# Fitting an antibody to the FKBP-type domain of trigger factor

This site poses a mixed chemical problem: a hollow of aromatic and aliphatic side chains, ringed by glycine-rich loops and glutamates. A binder has to cover the greasy surface while accommodating the exposed backbone and charges around it. The target is the FKBP-type prolyl isomerase domain of trigger factor from Granulibacter bethesdensis, and the binder is an antibody Fv.

Target sequence: GDFLTVDFVGKTDGVAFQGGTGTDMDVEIAGTGFIPGFSEQMEGLSVGETRVIDVTFPEEYGVPELAGKPAQFEITAKALKKAVAP

Starting design: VH: QVQLQQSGPRLVRPSQTLSLTCAISGDSLESDFTYWSWIRQSPSRGLEWLGRTLFGIKWYNDYAVSVKSRITVNPDTSRNQFTLQLNSVTPEDTALYYCARAVLNVLETGYALEYWGQGTLVTVSS VL: QSALTQPASVSGSPGQSITISCTGTSSGVKRLHYASWYQQHPDKAPKVLLYEAGIRASGVSSRFSGSKSGNTASLTISGLQAEDQADYHCSSRLNVRTLVFGGGTKLTVL

The predicted pose of the binder on its target:
């Protein structure tokens, strides 16, 4: 339910890849809509912390050169936003 | 502001190739993780996603199974536009054709078509 | 048969709330992972309302909201207004690279 604002750098075989870097992305902790395993690994991440997580892109991923491949993401948490009831 | 401007013929004869062009302003065809898509709409089938092109290491295409044997989506980087070719058309291909743009974050698996062209009604008839 | 099932039509009076459903089918989207929603007025291109279930596109009124439960996504429009009269389309992925639409729902505001 809570959201983290993160920066991220994606790497394959230790090398950052095109399109794999982003800033100020809001992520619902354990939310849906992310590549498998990503949002679950945001649990417990503190503001100011950088965590390296492992993911594997789905086989039918929309960017073919990444499909089915393992990757690491360096995630830096910048802010925590509590879930807000409408 | 991203804009998509369509052009192409409104009448195509059966068995011929339907060709439409979508010109892009306010963005680059070679933007990362950006899908340049074609969709059509008819009273009998509603909205029908046809296919898309994407720039990565090279140009990649994905097509709906229903048209996969007949469709090609071609980027033209020099003119910042992309085209739809649909071969061997029949009257069942009569529809309002749209181009559209979607952006996917590398970590996300869903997307939405954010910007649409104005639409081109194509009639396939003798 | 569409890969996503929507009611053909819904209606409501000004000020009321209505809900439009979008359900995966056995021959199409068997497990709905995402739904996006588009509004289409006559003779206009579709306009994105909601990305993923519940995330509004820029400039879209908070009267539009989305939810998902099991294999069904829902669009709720609260405080119905005359300009809400339009066709509404849901969309979801069959896989990461391909997209399908529901059959569409005509909303009439009476």
């Amino acid at each position: 339910g809570d959201f983290l604002t993160v920066d991220f750098v994606g790497k394959t075989d230790g090398v950052a890849f095109q399109g794999g870097t982003g800033t100020d992305m809001d992520v619902e902790i354990a939310g849906t809509g992310f590549i498998p395993g990503f949002s679950e690994q945001m649990e417990g991440l503190s503001v100011g912390e950088t965590r390296v997580i492992d993911v594997t892109f789905p086989e039918e991923y929309g960017v073919p050169e990444l499909a089915g491949k393992p990757a690491q993401f360096e995630i830096t948490a910048k802010a925590l936003k509590k879930a807000v009831a409408p | 502001q991203v804009q998509l401007q369509q052009s192409g013929p409104r009448l195509v004869r059966p068995s011929q190739t339907l060709s439409l062009t979508c010109a892009i302003s306010g963005d680059s065809l070679e933007s990362d993780f950006t899908y340049w898509s074609w969709i059509r709409q008819s009273p009998s089938r509603g909205l029908e996603w046809l296919g898309r092109t994407l720039f990565g290491i090279k140009w990649y295409n994905d097509y709906a199974v229903s048209v996969k044997s007949r469709i090609t989506v071609n980027p033209d980087t020099s003119r910042n536009q992309f085209t739809l070719q649909l071969n061997s058309v029949t009257p069942e291909d009569t529809a309002l054709y749209y181009c559209a743009r979607a952006v996917l974050n590398v970590l996300e698996t869903g997307y939405a078509l954010e910007y649409w062209g104005q639409g081109t009604l194509v009639t396939v008839s003798s | 048969q569409s890969a996503l099932t929507q009611p053909a039509s819904v209606s409501g009076s000004p000020g009321q709330s209505i809900t439009i459903s979008c359900t995966g089918t056995s021959s199409g989207v068997k497990r709905l992972h995402y739904a996006s929603w588009y509004q289409q007025h006559p003779d206009k291109a579709p306009k994105v309302l909601l990305y993923e279930a519940g995330i509004r596109a820029s400039g879209v009124s908070s009267r539009f909201s989305g939810s998902k439960s099991g294999n069904t996504a829902s669009l709720t429009i609260s405080g119905l207004q005359a300009e809400d009269q339009a066709d509404y389309h849901c969309s979801s992925r069959l896989n990461v690279r391909t997209l399908v639409f529901g059959g569409g729902t005509k909303l009439t505001v009476l």

Every structure and outcome here is computed, and nothing was measured. Numbering is sequential along each chain. Binder residues carry VH or VL, and all others belong to the target.

At the start, VH Val106 and VH Leu107 of CDR-H3 reach into the hollow around Phe8 and Phe73. CDR-H1 lies by Gln18 and Gly19, CDR-H2 by Glu65, and CDR-L3 by Glu60 and Tyr61.

## Variant 1

Problem: How does VH Y35G + VH L107N compare with the start?

Solution: It is far less likely to bind, by the model, and has no reliable pose. VH Tyr35 only grazes Gly62, but VH Leu107 nestles among Phe8, Met25, Ile35, Phe38 and Phe73. Burying a polar amide there is probably costly, though the edits are not tested separately.

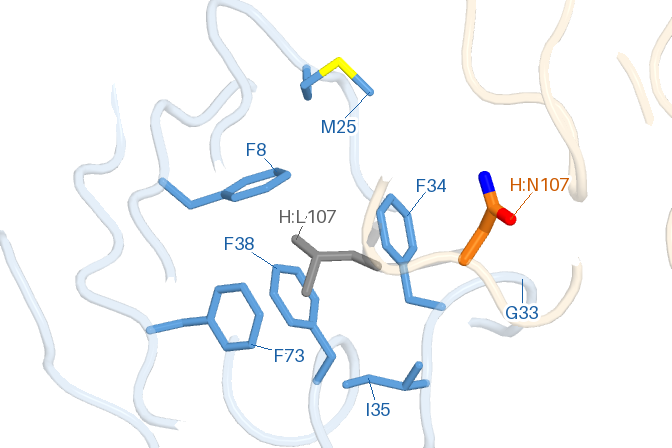
VH L107N is shown with the old side chain gray, the new one orange, and target residues including Phe8, Phe38 and Phe73 blue. In every panel, a dashed line is a polar contact in that particular model; the text counts only contacts that most of the models share.

## Variant 2

Problem: What does VH V106L do?

Solution: It underperforms in silico, with no dependable placement on the target. VH Val106 fits against Phe8, Phe17, Gly20, Phe57 and Phe73. Leucine is also hydrophobic but longer, which suggests that room is limited.

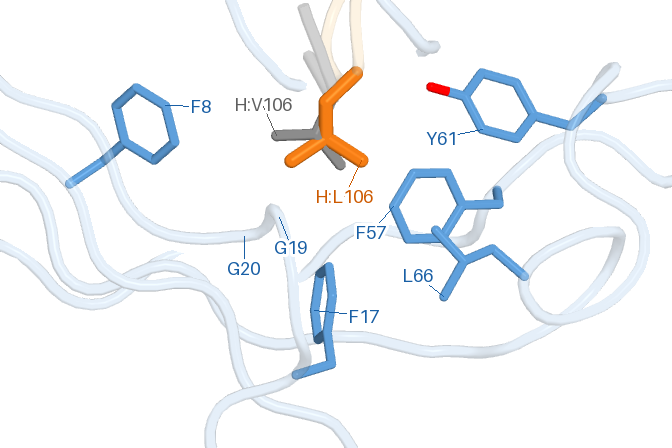
VH V106L is shown near target Phe8, Phe17, Phe57 and Tyr61.

## Variant 3

Problem: How does VL E52Y, in CDR-L2, fare?

Solution: It performs about the same in silico. Neither side chain holds a lasting target contact, which may explain the indifference. The starting design is kept.

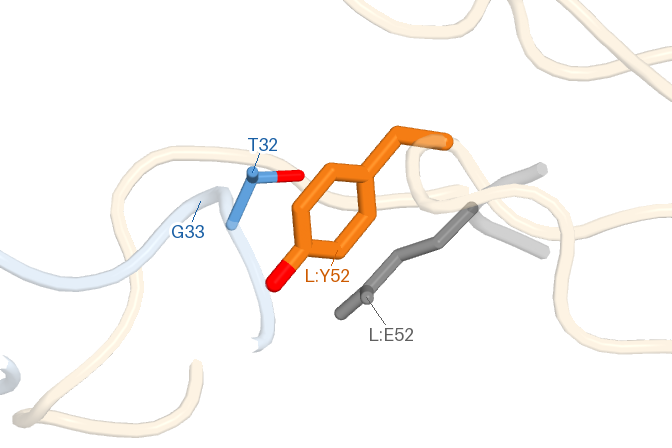
VL E52Y is shown with target Thr32 and Gly33.

## Variant 4

Problem: What follows from VH Y35S + VH N105Y + VL E52S?

Solution: Binding becomes less likely, by the model, and the pose is uncertain. None of the original residues makes firm contact. VH Asn105 skims Phe8, Met25 and Tyr61, so tyrosine might crowd the hollow's entrance, but the contacts do not settle the cause.

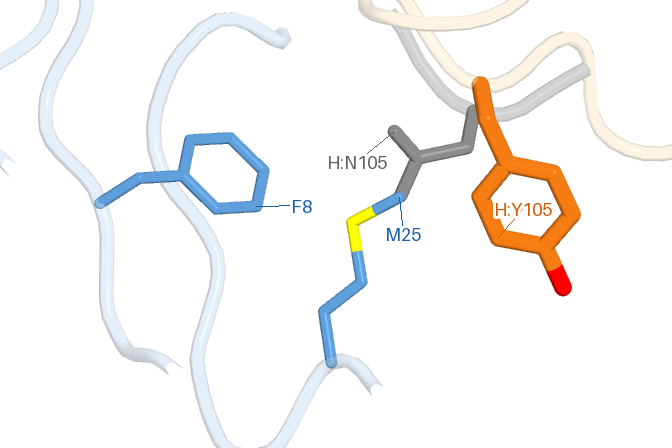
VH N105Y is shown beside target Phe8 and Met25.

## Variant 5

Problem: What happens when VH Y35F removes a hydroxyl from CDR-H1?

Solution: The variant outperforms the start in silico and becomes the best design so far. The ring now rests on Gly62, which tyrosine only brushes, and nearby VH Phe33 gains contact with Tyr61. Losing the hydroxyl plausibly lets the ring sit closer to this target loop.

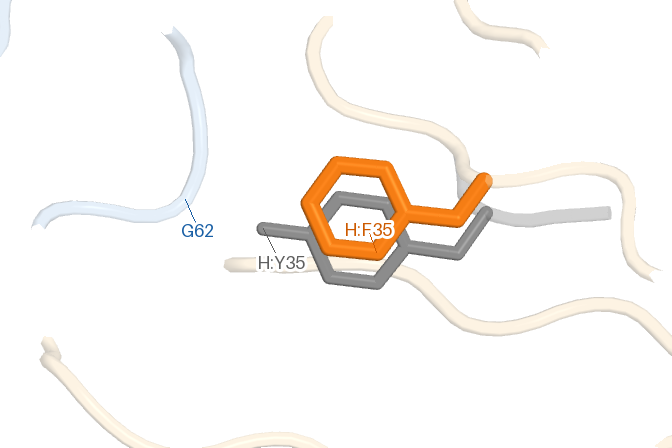
VH Y35F is shown beside target Gly62.

## Variant 6

Problem: With VH Phe35 carried forward, how does VH Y60F + VL V96A + VL R97H fare?

Solution: It is about as likely to bind, by the model, and is not kept. VH Phe60 still lies against Pro64 and Glu65 but cannot make tyrosine's hydrogen bond to Glu65. VL Ala96 keeps the Glu60 contact, while VL His97 meets Pro64 more loosely than arginine does. The lost interactions appear dispensable in this combination.

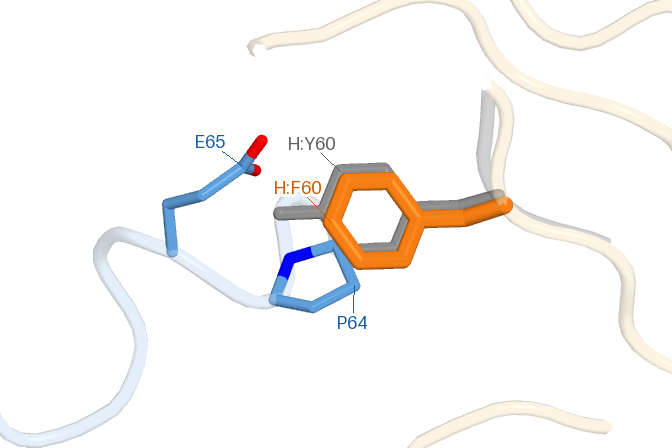
VH Y60F is shown with target Pro64 and Glu65.

## Variant 7

Problem: What is the effect of VH F33Q + VH F35H?

Solution: The variant underperforms badly in silico and finds no convincing pose. VH Phe33 covers Gly19, Tyr61, Val63 and Leu66, and VH Phe35 covers Gly62. More polar side chains probably suit this largely nonpolar patch poorly, though each edit's share is unknown.

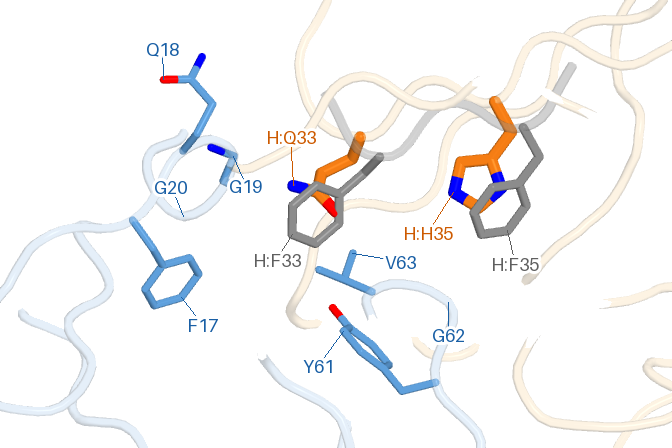
VH F33Q + VH F35H is shown near target Gly19, Tyr61, Gly62 and Val63.

## Variant 8

Problem: How does VH D32S + VH L54Y + VH I57N compare?

Solution: By the model, it is far less likely to bind. VH Ser32 trades aspartate's hydrogen bond with Gln18 for one to the Gly19 backbone, and VH Tyr54 keeps leucine's Pro64 contact. VH Asn57 loses isoleucine's hold on Glu65, and VH Phe35 leaves Gly62. The rim seems to loosen in several places, so no single edit can be blamed.

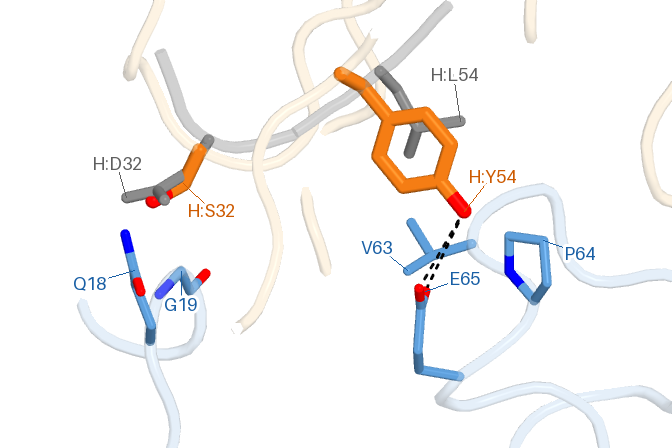
VH D32S + VH L54Y is shown with target Gln18, Gly19 and Pro64.

## Variant 9

Problem: What does VH V106P + VH E108R do in CDR-H3?

Solution: It is more likely to bind, by the model, and both edits are carried forward. VH Pro106 touches less of the hollow than valine but retains Phe8 and the backbone hydrogen bond to Tyr61. VH Arg108 keeps the Phe34 contact, adds Gly33 and hydrogen-bonds to the Thr32 backbone. Proline may stiffen the loop, and arginine can donate hydrogen bonds where glutamate cannot. Either could account for the gain.

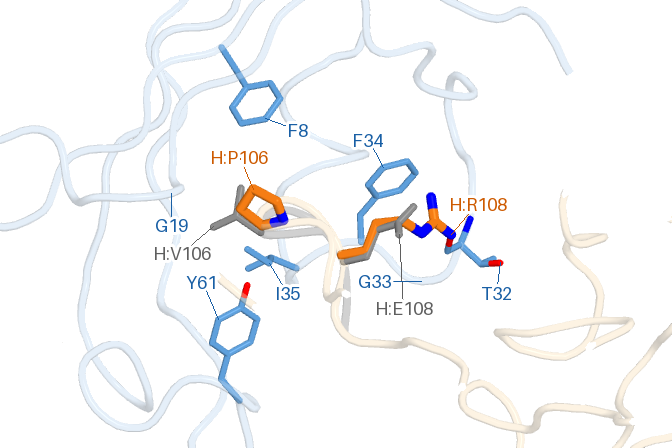
VH V106P + VH E108R is shown with target Phe8, Thr32, Phe34 and Tyr61.

## Variant 10

Problem: How does VH N105L + VH R108M + VL E52L fare?

Solution: It underperforms by a wide margin in silico. VH Leu105 stays against Met25, and VH Met108 gains Met25 but loses the Thr32 hydrogen bond. VL Leu52 gives up faint contact with Thr32 and Gly33. Extra grease may be a poor substitute for polar groups at this edge, though the contacts hardly explain so large a drop.

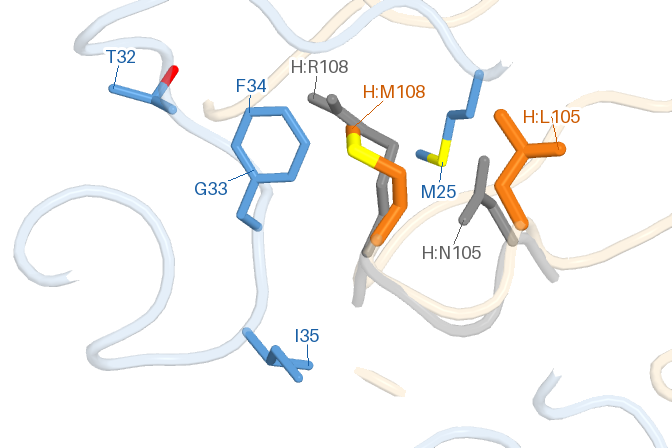
VH R108M + VH N105L is shown near target Met25, Thr32 and Phe34.

## Variant 11

Problem: What follows from VH L104D + VH L107R + VH T109K?

Solution: Binding is far less likely, by the model, and no trustworthy pose emerges. VH Leu104 lies on Tyr61, VH Leu107 among phenylalanines, and VH Thr109 against Ile35 and Pro58 while hydrogen-bonding to Gly33. Charges at these places would probably shed water without finding partners.

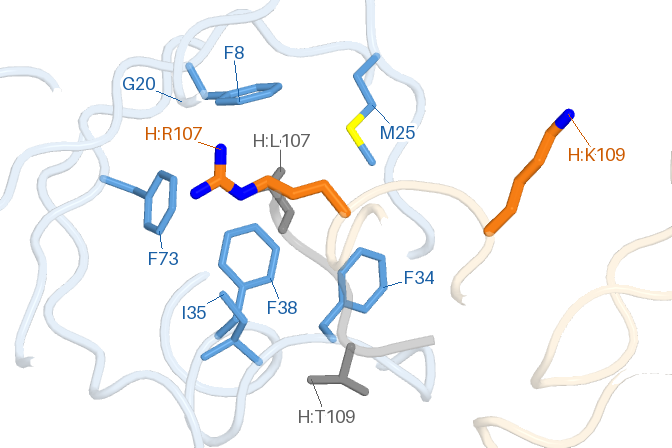
VH L107R + VH T109K, laid onto the earlier design's pose, is shown with target Phe8, Ile35, Phe38 and Phe73.

## Variant 12

Problem: What happens with VH Y60R, in CDR-H2?

Solution: It underperforms in silico. Arginine keeps contact with Pro64 and Glu65 and replaces tyrosine's hydrogen bond to Glu65 with a salt bridge. Elsewhere, VH Arg108 loses Gly33 and VH Thr109 loses Pro58. A salt bridge at the rim may be worth less than a ring against proline.

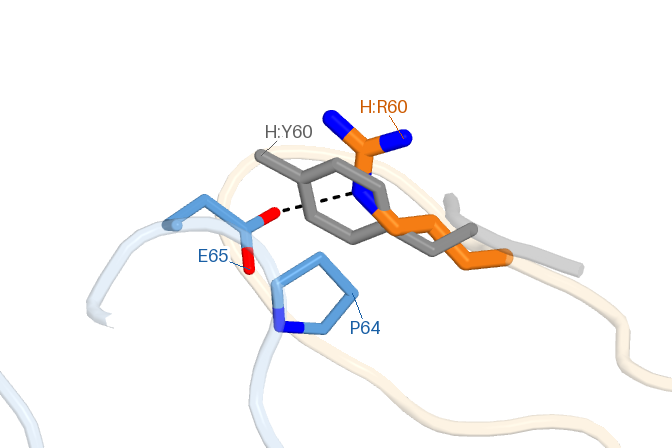
VH Y60R is shown beside target Pro64 and Glu65.

## Variant 13

Problem: How does VH D32S + VH F33S + VL R31K compare?

Solution: The model makes it less likely to bind. VH Ser32 lacks the Gln18 hydrogen bond, and VH Ser33 merely skims Val63 where phenylalanine covers a broad patch. VL Lys31 loses arginine's salt bridge with Glu60 despite having the same charge. Any of these losses could contribute.

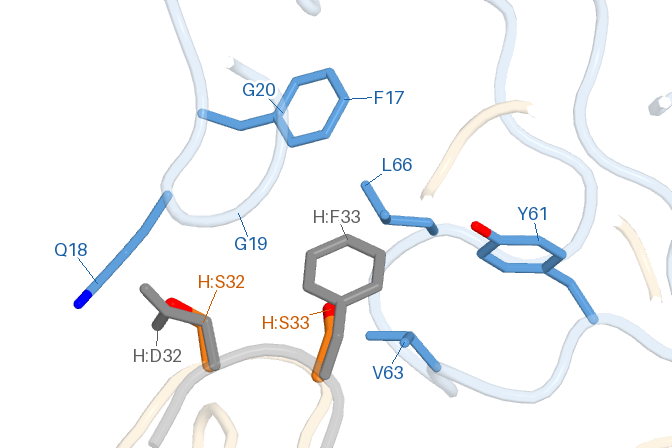
VH F33S + VH D32S is shown with target Phe17, Gln18, Val63 and Leu66.

## Variant 14

Problem: What is the effect of VH Y60R + VL V96S?

Solution: In silico, the pair underperforms. VH Arg60 again forms a salt bridge with Glu65, while VH Ile57 loses its backbone hydrogen bond to that residue. VL Ser96 touches Glu60 as valine does. Since VH Y60R also falls behind alone, the serine need not be responsible.

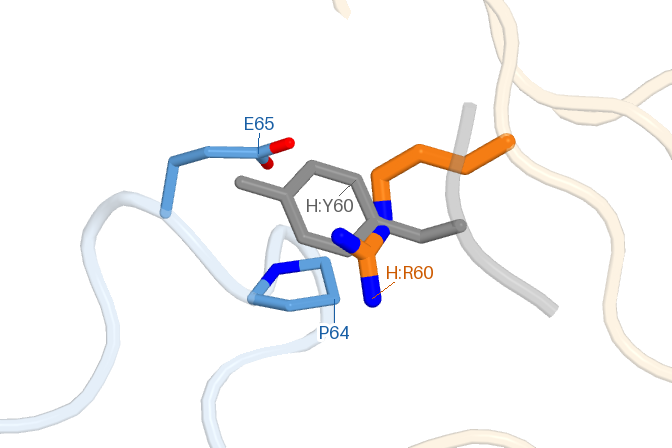
VH Y60R is shown with target Pro64 and Glu65.

## Variant 15

Problem: How does VH I57F + VH L107F + VL Y34P fare?

Solution: It is much less likely to bind, by the model. VH Phe107 reaches more of the hollow than leucine, including Val27 and Ile75. However, VH Phe57 loses the backbone hydrogen bond to Glu65, and VL Pro34 loses a faint Glu60 contact and may distort CDR-L1. The cause is unresolved, but wider contact does not guarantee a better prediction.

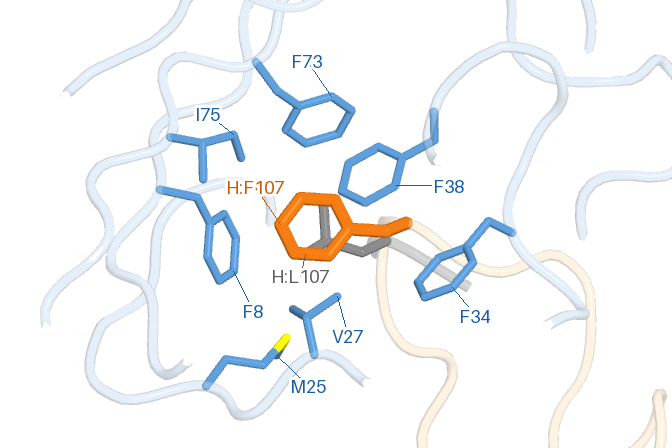
VH L107F is shown among target Phe8, Val27, Phe38, Phe73 and Ile75.

## Variant 16

Problem: What does VH P106V + VH R108G do?

Solution: It underperforms heavily in silico. VH Val106 regains Phe17 and Phe57, but VH Gly108 loses the Thr32 hydrogen bond and only grazes Gly33 and Phe34. Removing proline while adding glycine may also leave the loop too flexible.

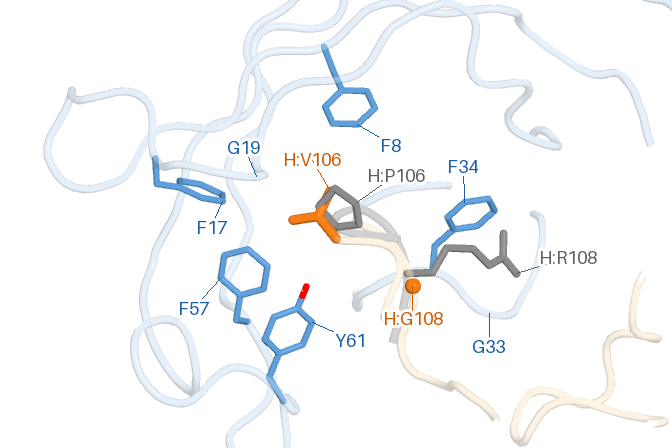
VH P106V + VH R108G is shown with target Phe8, Phe17, Gly33 and Phe34.

## Variant 17

Problem: What follows from VH I57N + VL R93F + VL V96A?

Solution: This variant outperforms in silico and becomes the best design so far. VH Asn57 keeps the contact and backbone hydrogen bond with Glu65, unlike in variant 8. VL Ala96 adds Tyr61 to its Glu60 contact, and VH Arg52 regains a hydrogen bond to the Gly62 backbone. Meanwhile, VL Phe93 loses arginine's bond to the Glu60 backbone, and VH Asp32 and VH Tyr60 lose theirs to Gln18 and Glu65. CDR-L3 may seat more closely, but these mixed changes single out no edit.

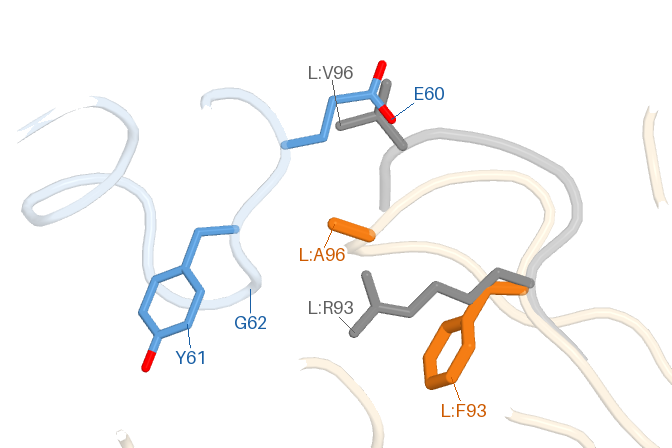
VL V96A + VL R93F is shown with target Glu60, Tyr61 and Gly62, with the old binder laid onto the new pose.

## Variant 18

Problem: With those edits carried forward, how does VH G56F + VH Y60R compare?

Solution: It is less likely to bind, by the model. VH Phe56 spreads over Val63, Glu65 and Leu66, where glycine only brushes Glu65. VH Arg60 exchanges tyrosine's Pro64 contact for a salt bridge with Glu65, and VH Asn57 loses its hold on that glutamate. The new contacts apparently fail to repay those displaced.

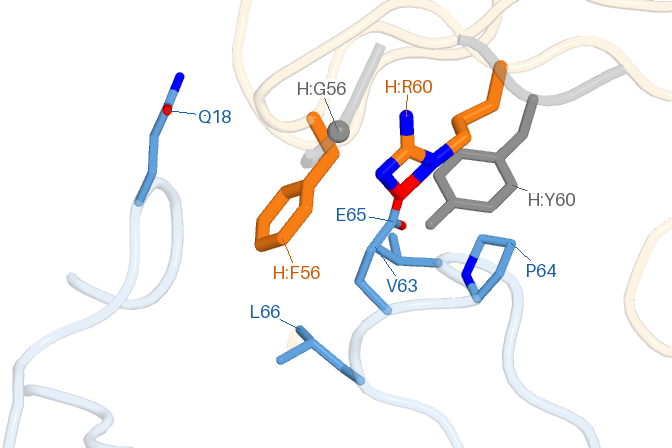
VH G56F + VH Y60R is shown near target Val63, Pro64, Glu65 and Leu66.

## The resulting design

The overall best is variant 17, which carries VH Y35F + VH I57N + VH V106P + VH E108R + VL R93F + VL V96A. It far outperforms the start in silico, and its interface is predicted with confidence.

Final design: VH: QVQLQQSGPRLVRPSQTLSLTCAISGDSLESDFTFWSWIRQSPSRGLEWLGRTLFGNKWYNDYAVSVKSRITVNPDTSRNQFTLQLNSVTPEDTALYYCARAVLNPLRTGYALEYWGQGTLVTVSS VL: QSALTQPASVSGSPGQSITISCTGTSSGVKRLHYASWYQQHPDKAPKVLLYEAGIRASGVSSRFSGSKSGNTASLTISGLQAEDQADYHCSSFLNARTLVFGGGTKLTVL

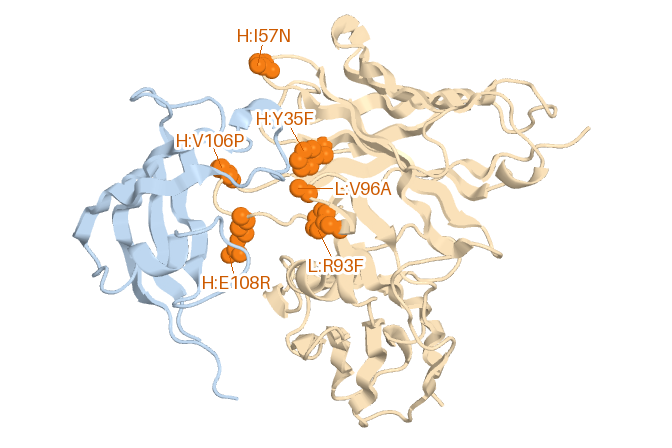
The final complex is shown with the target pale blue, the binder pale orange, and side chains that differ from the start as orange spheres.

## What this target wants

In the aromatic hollow, the predictions favor compact nonpolar side chains: VH Pro106 and VH Leu107. Backbone hydrogen bonds from these residues and VH Thr109 fasten the loop to Tyr61, Ile35 and Gly33, respectively. VH Arg108 lies along Met25 and Phe34, and is favored together with the proline.

Around the rim, they favor aromatic rings: VH Phe33 across Phe17, Tyr61, Val63 and Leu66, VH Phe35 on Gly62, and VH Tyr60 on Pro64. Small VL Ala96 fits beside Glu60 and Tyr61. Polar links complete the interface, from VH Arg52 to Gly62, VH Asn57 to Glu65, VL Arg31 to Glu60 and VL Arg97 to Tyr61.

Single edits argue against leucine at VH 106 and against arginine at VH 60, despite its salt bridge. With less certainty, combined edits argue against polar or charged residues at VH 107, losing the rings at VH 33 and VH 35, and methionine or glycine at VH 108. Overall, the predictions favor a close fit with intact backbone hydrogen bonds over added bulk.